# Shaping a minibinder against a HEAT repeat protein

A phenylalanine on an N-terminal strand offers a binder both an aromatic ring to pack around and a backbone to pair with. It belongs to the target, a HEAT repeat domain-containing protein from the Terrabacteria group. Every structure and binding verdict here comes from calculation, not experiment.

Target sequence: MKFIYSPLPEFSDRPTVNELVEKLLEPEFSEVTEELLVLPLAVGENFPDWKYAQDICLRLAEHNNNQIRANACLGLAYIARTKGKLEKHLVKPILLRELRSQTEWRWRVEDAIQDINIYLQWHLAFKHLETS

Starting binder, 83 residues: MKEYLKEAKKQIRKYSKDKKIVELAEKVIDEMSEYVAEDANDDILASVLFRAFVYLVQRKLTREEYVKTIERLLVNDGYKVVN

The predicted pose of the binder on its target:
Amino acid sequence: MKFIYSPLPEFSDRPTVNELVEKLLEPEFSEVTEELLVLPLAVGENFPDWKYAQDICLRLAEHNNNQIRANACLGLAYIARTKGKLEKHLVKPILLRELRSQTEWRWRVEDAIQDINIYLQWHLAFKHLETS
Amino acid sequence: MKEYLKEAKKQIRKYSKDKKIVELAEKVIDEMSEYVAEDANDDILASVLFRAFVYLVQRKLTREEYVKTIERLLVNDGYKVVN
């Protein structure tokens, strides 16, 4: 078994990212590609404006697709790692909501909370629903 | 030694003074480094290894659970499994 890095798509400008996010959030949009699934991760990793990146991830955290919402949480963790800042009053409620509501992708939300606790020292409880 | 390994070990040793758990982690990440392509982001790799170590300590993982955690975090962070 080997692990090979697949670089995150480079979304280098706000108009492009804004257009992709608006497309993803359309109620009837159904063609979610692998590139679009990782959009919140790419923005969280690469975008220098942390408030813009945070806004993108918070908006995607409201998506109907549970994988995109979990990835939005991980994108917030990427902002915490790369920029050292998040607005707790906006982010904490989303993390706790997703921790409680996710099933298939809950592990991704737990990983995001763990990382945020490491980098921002928020001390959020995150082993909430471990049943075995 | 690869730069991401040096950085991960530095963070691991800063996080825990328990020699036994640190030696376990360092042996595991040395072994796994043979299975991870090095042409990628060193900062991401170092962070994965350290974040997994935090799980190892906090949740008292077995060696096998620690390896699986590293693999999960690699996939989260953009690595793909190739057989």

That phenylalanine, target F3, is surrounded by binder V36, E71, L74, Y79 and V81. The binder's C-terminal strand pairs with the target strand, while its helices 3 and 4 meet a helical surface bearing target D111, Q114, D115, I118 and Y119. Each variant is made from the running best, initially this starting design, and compared with it.

## 1. S47D

Binder S47, in helix 3, only grazes target R81 and Y119. Substituting aspartate is predicted to impair binding. D47 packs against target Y119 and hydrogen-bonds to it, so its contacts do not explain the loss, though stripping water from a carboxylate may be costly.

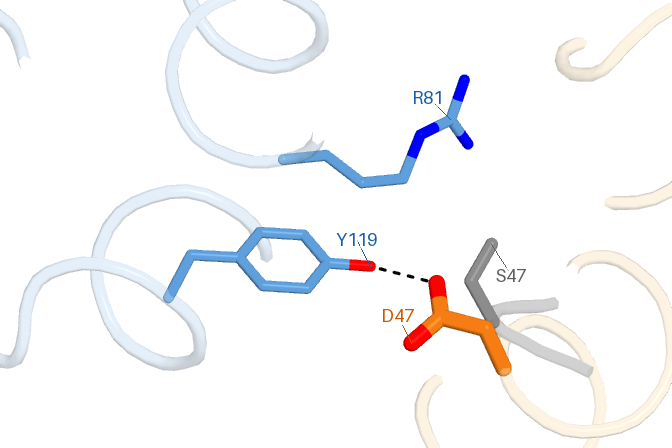
S47D near target R81 and Y119, with the old side chain gray, the new one orange and target residues blue. In every panel, a dashed line is a polar contact in that particular model; the text goes by what most predictions agree on, which may be fewer bonds.

## 2. R51E, D77F and Y79V

In helix 3, binder R51 forms a salt bridge with target D115 and lies against I118 and Y119. Binder D77, in helix 4, hydrogen-bonds to target Y78, and binder strand residue Y79 covers target F3, I4 and Y5. With all three replaced, predicted binding is far weaker, and no reliable pose emerges. Placing glutamate opposite target D115 is a plausible cause, but the effects cannot be separated.

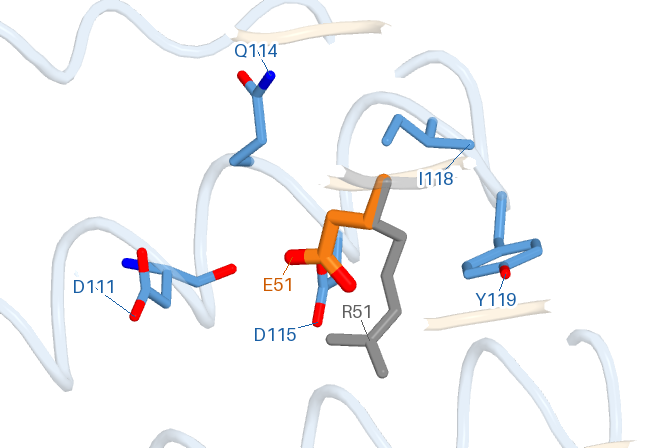
R51E laid onto the earlier design's pose, with target D111, Q114, D115, I118 and Y119.

## 3. Y55M

Binder Y55, in helix 3, hydrogen-bonds to target D111 and rests against Q114. The calculation disfavors methionine here. M55 still touches target Q114 but has no hydroxyl, suggesting that the tyrosine's polar tip matters.

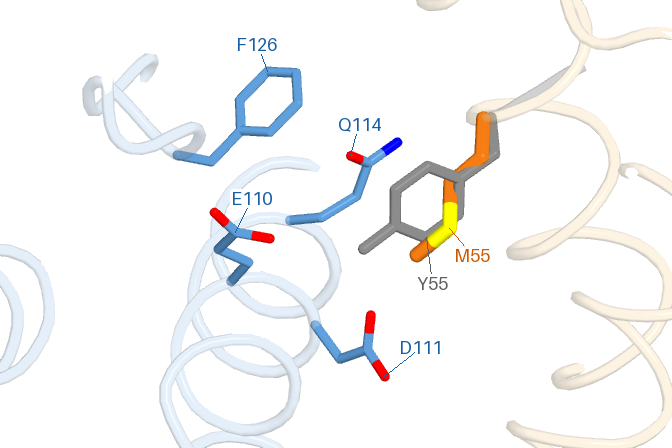
Y55M with target E110, D111, Q114 and F126.

## 4. Y55L, R59K and V82N

This variant replaces binder Y55 again, along with helix 3 residue R59, which touches target F126, and strand residue V82, which pairs with target K2 and contacts I4. It is expected to be a weaker binder. L55 loses the bond to target D111 and K59 only brushes target F126, while N82 preserves the valine's contacts. The missing hydroxyl fits the Y55M result, although any of the three may contribute.

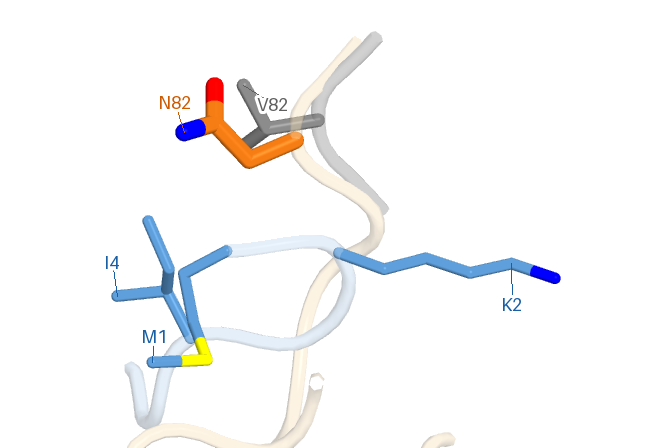
V82N beside target M1, K2 and I4.

## 5. L73F

Binder L73, in helix 4, sits against target D111. Enlarging it to phenylalanine brings a predicted loss. F73 reaches no new partner, and binder D77 stops packing against target Y78, so the ring may disturb the local fit.

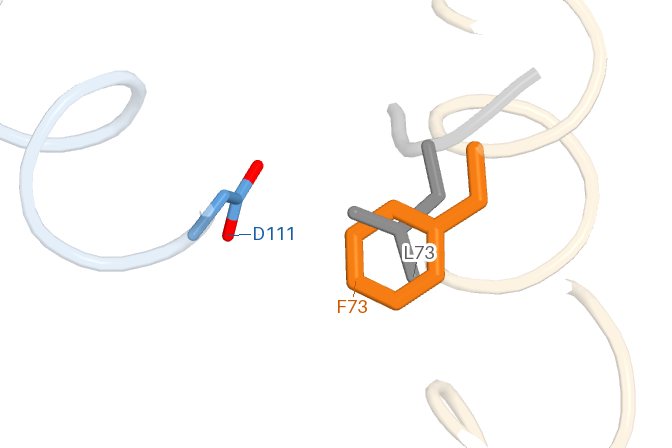
L73F beside target D111.

## 6. A37D, A40S and E71M

In a binder loop, A37 shares a backbone hydrogen bond with target F3 and touches I4, while A40 touches target Y5. Binder E71, in helix 4, lies against target F3. Together the substitutions are predicted to improve binding, and all three enter the running best.

D37 keeps the alanine's contacts, S40 scarcely reaches target Y5, and M71 meets target M1 as well as F3. Elsewhere, binder S47 gains a hydrogen bond to target Y119. Methionine plausibly suits an aromatic neighbor better than glutamate does, but no single substitution can be credited.

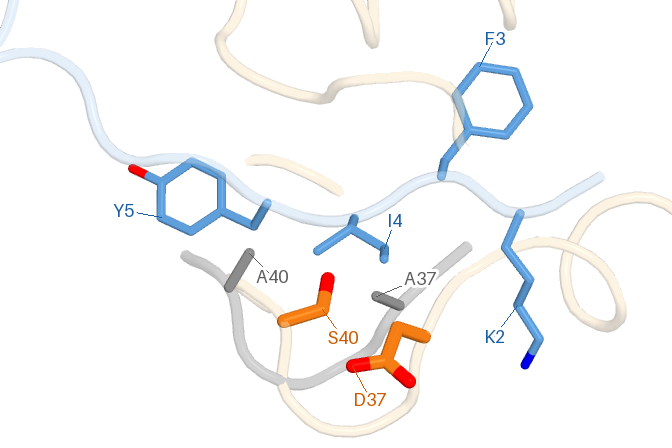
A37D and A40S along target K2, F3, I4 and Y5.

## 7. G78R

Binder G78, in the loop before the strand, makes a backbone hydrogen bond with target S6. Arginine is favored by the calculation and is carried forward. R78 retains that bond, adds another to the target S6 backbone, and lies across target Y5 and L8. The gain probably comes from covering surface that glycine cannot reach.

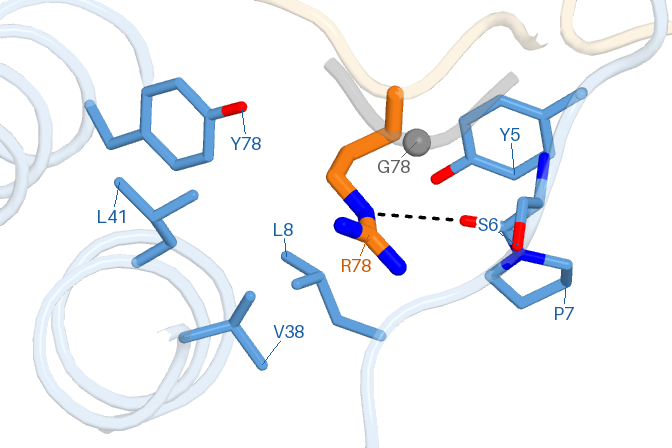
G78R among target Y5, S6, P7, L8, V38, L41 and Y78.

## 8. S47D

Binder S47 now hydrogen-bonds to target Y119. In this background, aspartate produces a large predicted loss. D47 keeps the bond and adds packing, but binder L73 loses contact with target D111, and binder N76 loses a hydrogen bond to target R108. Two backgrounds now suggest that a carboxylate fits poorly here.

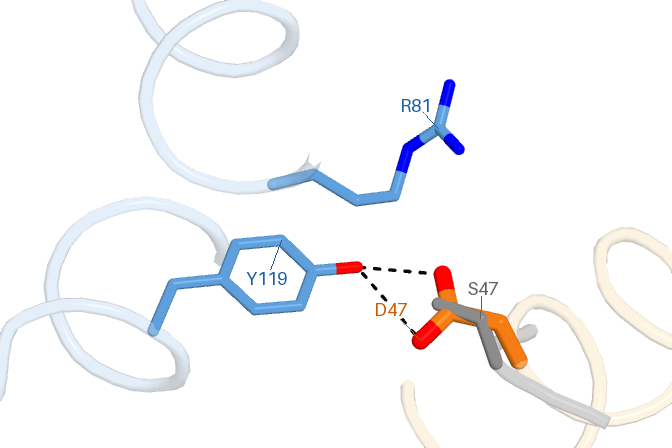
S47D with target R81 and Y119.

## 9. V54Y

Binder V54, in helix 3, makes a nonpolar contact with target I118. Predicted binding is weaker with tyrosine. Y54 touches both target I118 and Q114, so the contacts offer no clear cause; the ring may simply be too bulky.

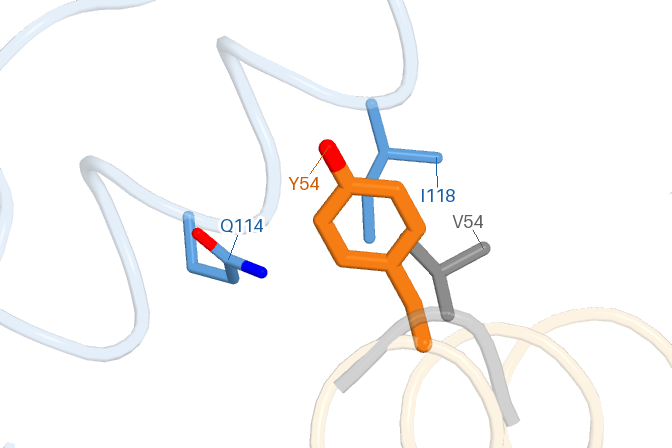
V54Y beside target Q114 and I118.

## 10. R59Q

Binder R59 rests on target F126 and K127, bringing two positive charges close together. Glutamine yields a predicted gain and joins the running best. Q59 keeps both packing partners and hydrogen-bonds to target Q114, while binder Y55 gains bonds to target D115 and the D111 backbone. Relief of charge repulsion is a likely reason.

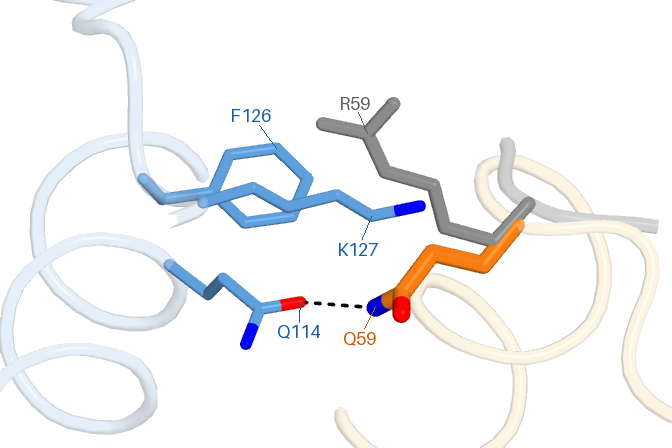
R59Q with target Q114, F126 and K127.

## 11. L49F, M71K and N76R

Binder L49, in helix 3, has no lasting target contact, and M71 touches target F3. Binder N76, in helix 4, contacts target L74 and hydrogen-bonds to Y78, R108 and D111. The combination leaves predicted binding about level and is not kept.

F49 stays off the target, and K71 still touches target F3. R76 forms salt bridges with target D111 and D115 but gives up the asparagine's hydrogen bonds to target Y78 and R108. Gains and losses may cancel.

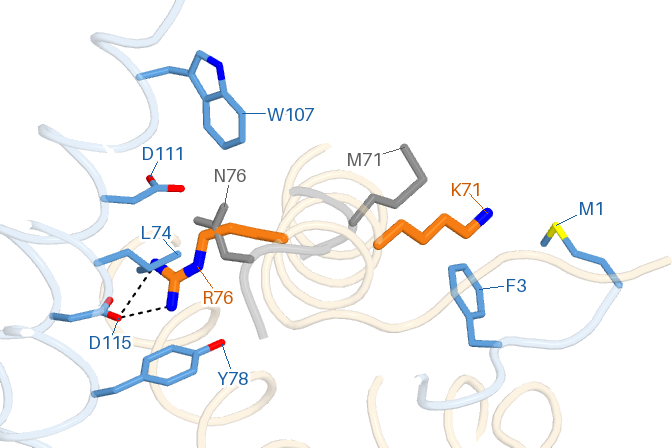
N76R and M71K with target M1, F3, L74, Y78, W107, D111 and D115.

## 12. D39N

Binder loop residue D39 lies at the fringe of target Y5. The calculation is essentially indifferent to asparagine, so D39 stays. N39 makes no persistent contact, suggesting that charge matters little at this peripheral position.

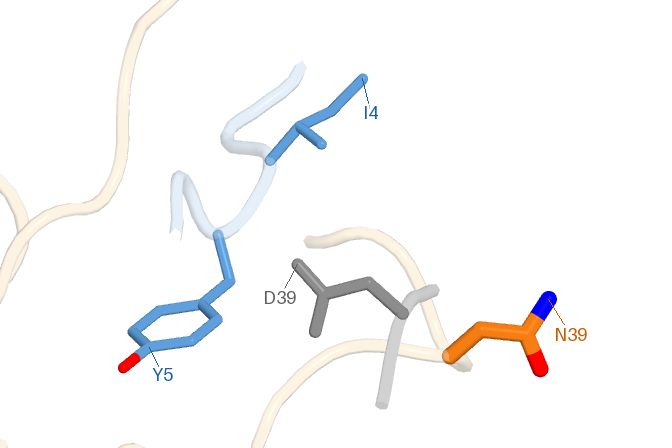
D39N near target I4 and Y5.

## 13. D77N

In the running best, binder D77 sits near the similarly charged target D115. Its neutral counterpart, asparagine, is predicted to impair binding severely. N77 hydrogen-bonds to target Y78, so the local contacts do not account for this. Binder R51 and Y55 lose bonds to target Y119 and D111, respectively, but they also do so in variant 11 without a net penalty. Removing an apparent repulsion does not guarantee a gain.

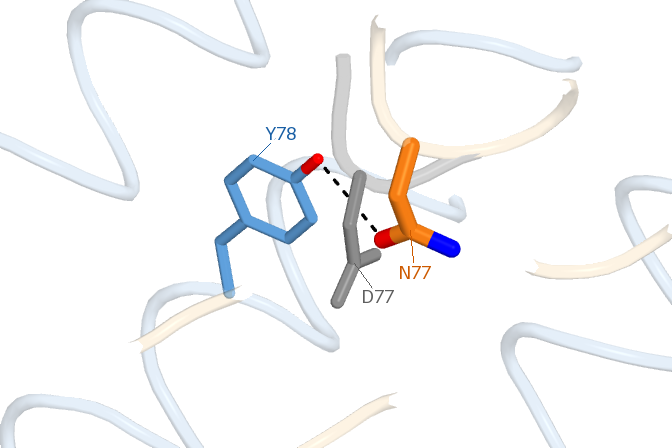
D77N beside target Y78.

## 14. Y79F

Binder Y79 spans target F3, I4 and Y5. Removing its hydroxyl makes little difference to predicted binding, and tyrosine is retained. F79 covers the same residues, which suggests that the ring does the work.

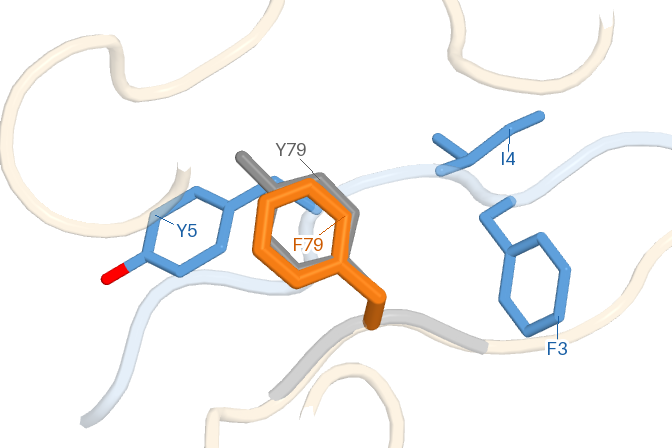
Y79F against target F3, I4 and Y5.

## 15. I44Y

Binder I44, in helix 3, nestles against target Y5. The tyrosine variant is expected to be a much weaker binder. Y44 meets target Y78 instead, and binder S47 and R51 both lose their hydrogen bonds to target Y119. The larger side chain may unseat this part of the helix.

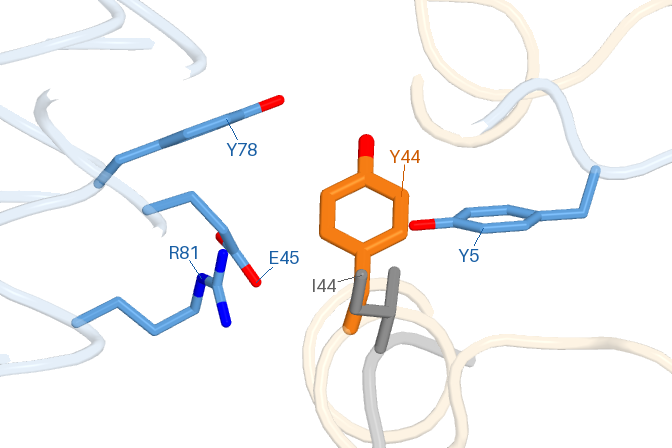
I44Y among target Y5, E45, Y78 and R81.

## 16. Q59L

Binder Q59 hydrogen-bonds to target Q114 and touches F126 and K127. With leucine, predicted binding is about the same, so Q59 remains. L59 lacks the bond and only skims the other two residues. This supports the inference that shedding the positive charge matters more than glutamine's particular contacts.

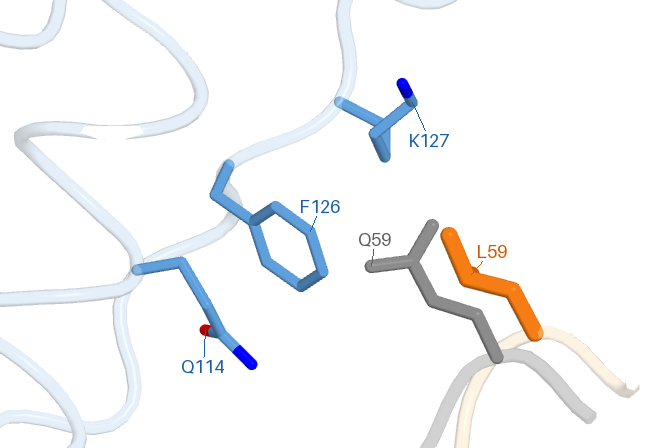
Q59L with target Q114, F126 and K127.

## 17. R78Q

Binder R78 lies on target Y5 and L8 and hydrogen-bonds to S6. Glutamine brings neither a clear predicted gain nor a loss, and arginine stays. Q78 keeps the backbone bond to target S6 and the contact with L8, and adds a bond to target Y78. Reach therefore seems more important here than charge.

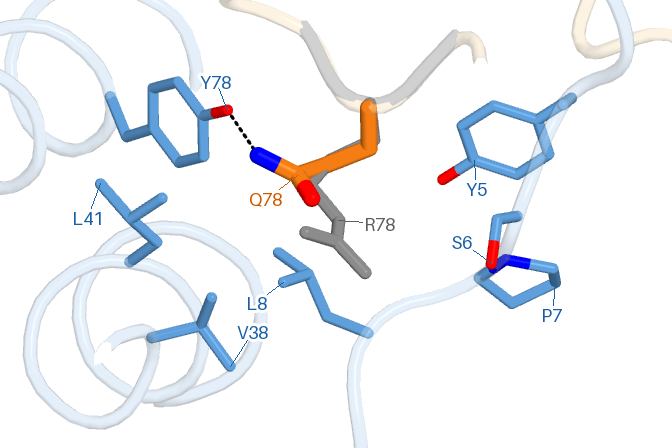
R78Q among target Y5, S6, P7, L8, V38, L41 and Y78.

## The resulting design

The best design overall is variant 10, which carries A37D, A40S, R59Q, E71M and G78R. Its interface is modelled with confidence, and its predicted binding is far stronger than that of the starting design.

Final sequence: MKEYLKEAKKQIRKYSKDKKIVELAEKVIDEMSEYVDEDSNDDILASVLFRAFVYLVQQKLTREEYVKTIMRLLVNDRYKVVN

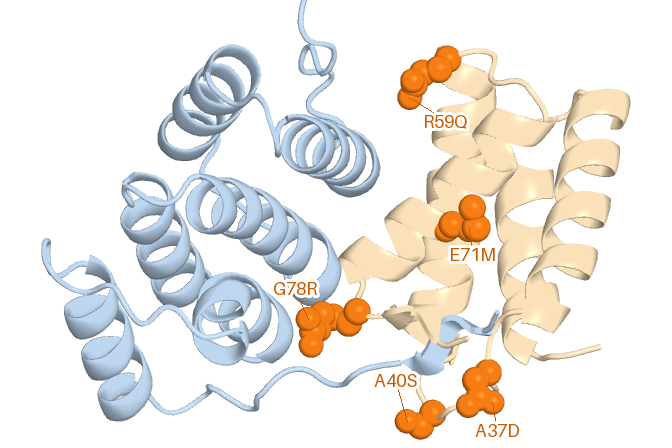
The final complex, with the target pale blue, the binder pale orange and side chains that differ from the start as orange spheres.

## What this target wants from a binder

Along the target's N-terminal strand, the predictions favor backbone pairing backed by largely nonpolar packing. Binder positions 35, 37, 78, 80 and 82 supply the backbone bonds, while M71, L74, V81 and an aromatic ring at 79 surround target F3. Binder position 78 is best served by a side chain that reaches target L8, such as arginine or glutamine.

On the helical surface, the favored designs keep binder Y55 for hydrogen bonding to the target's acidic patch and place a neutral residue at 59, near target K127. They also retain salt bridges from binder R51 and R72 to target D115 and D111, although neither is tested alone.

The calculations disfavor larger aromatic residues at binder positions 44, 54 and 73, aspartate in place of S47, and asparagine in place of D77. Several of these add contacts yet weaken predicted binding, so a new contact is best judged alongside its effect on the whole interface.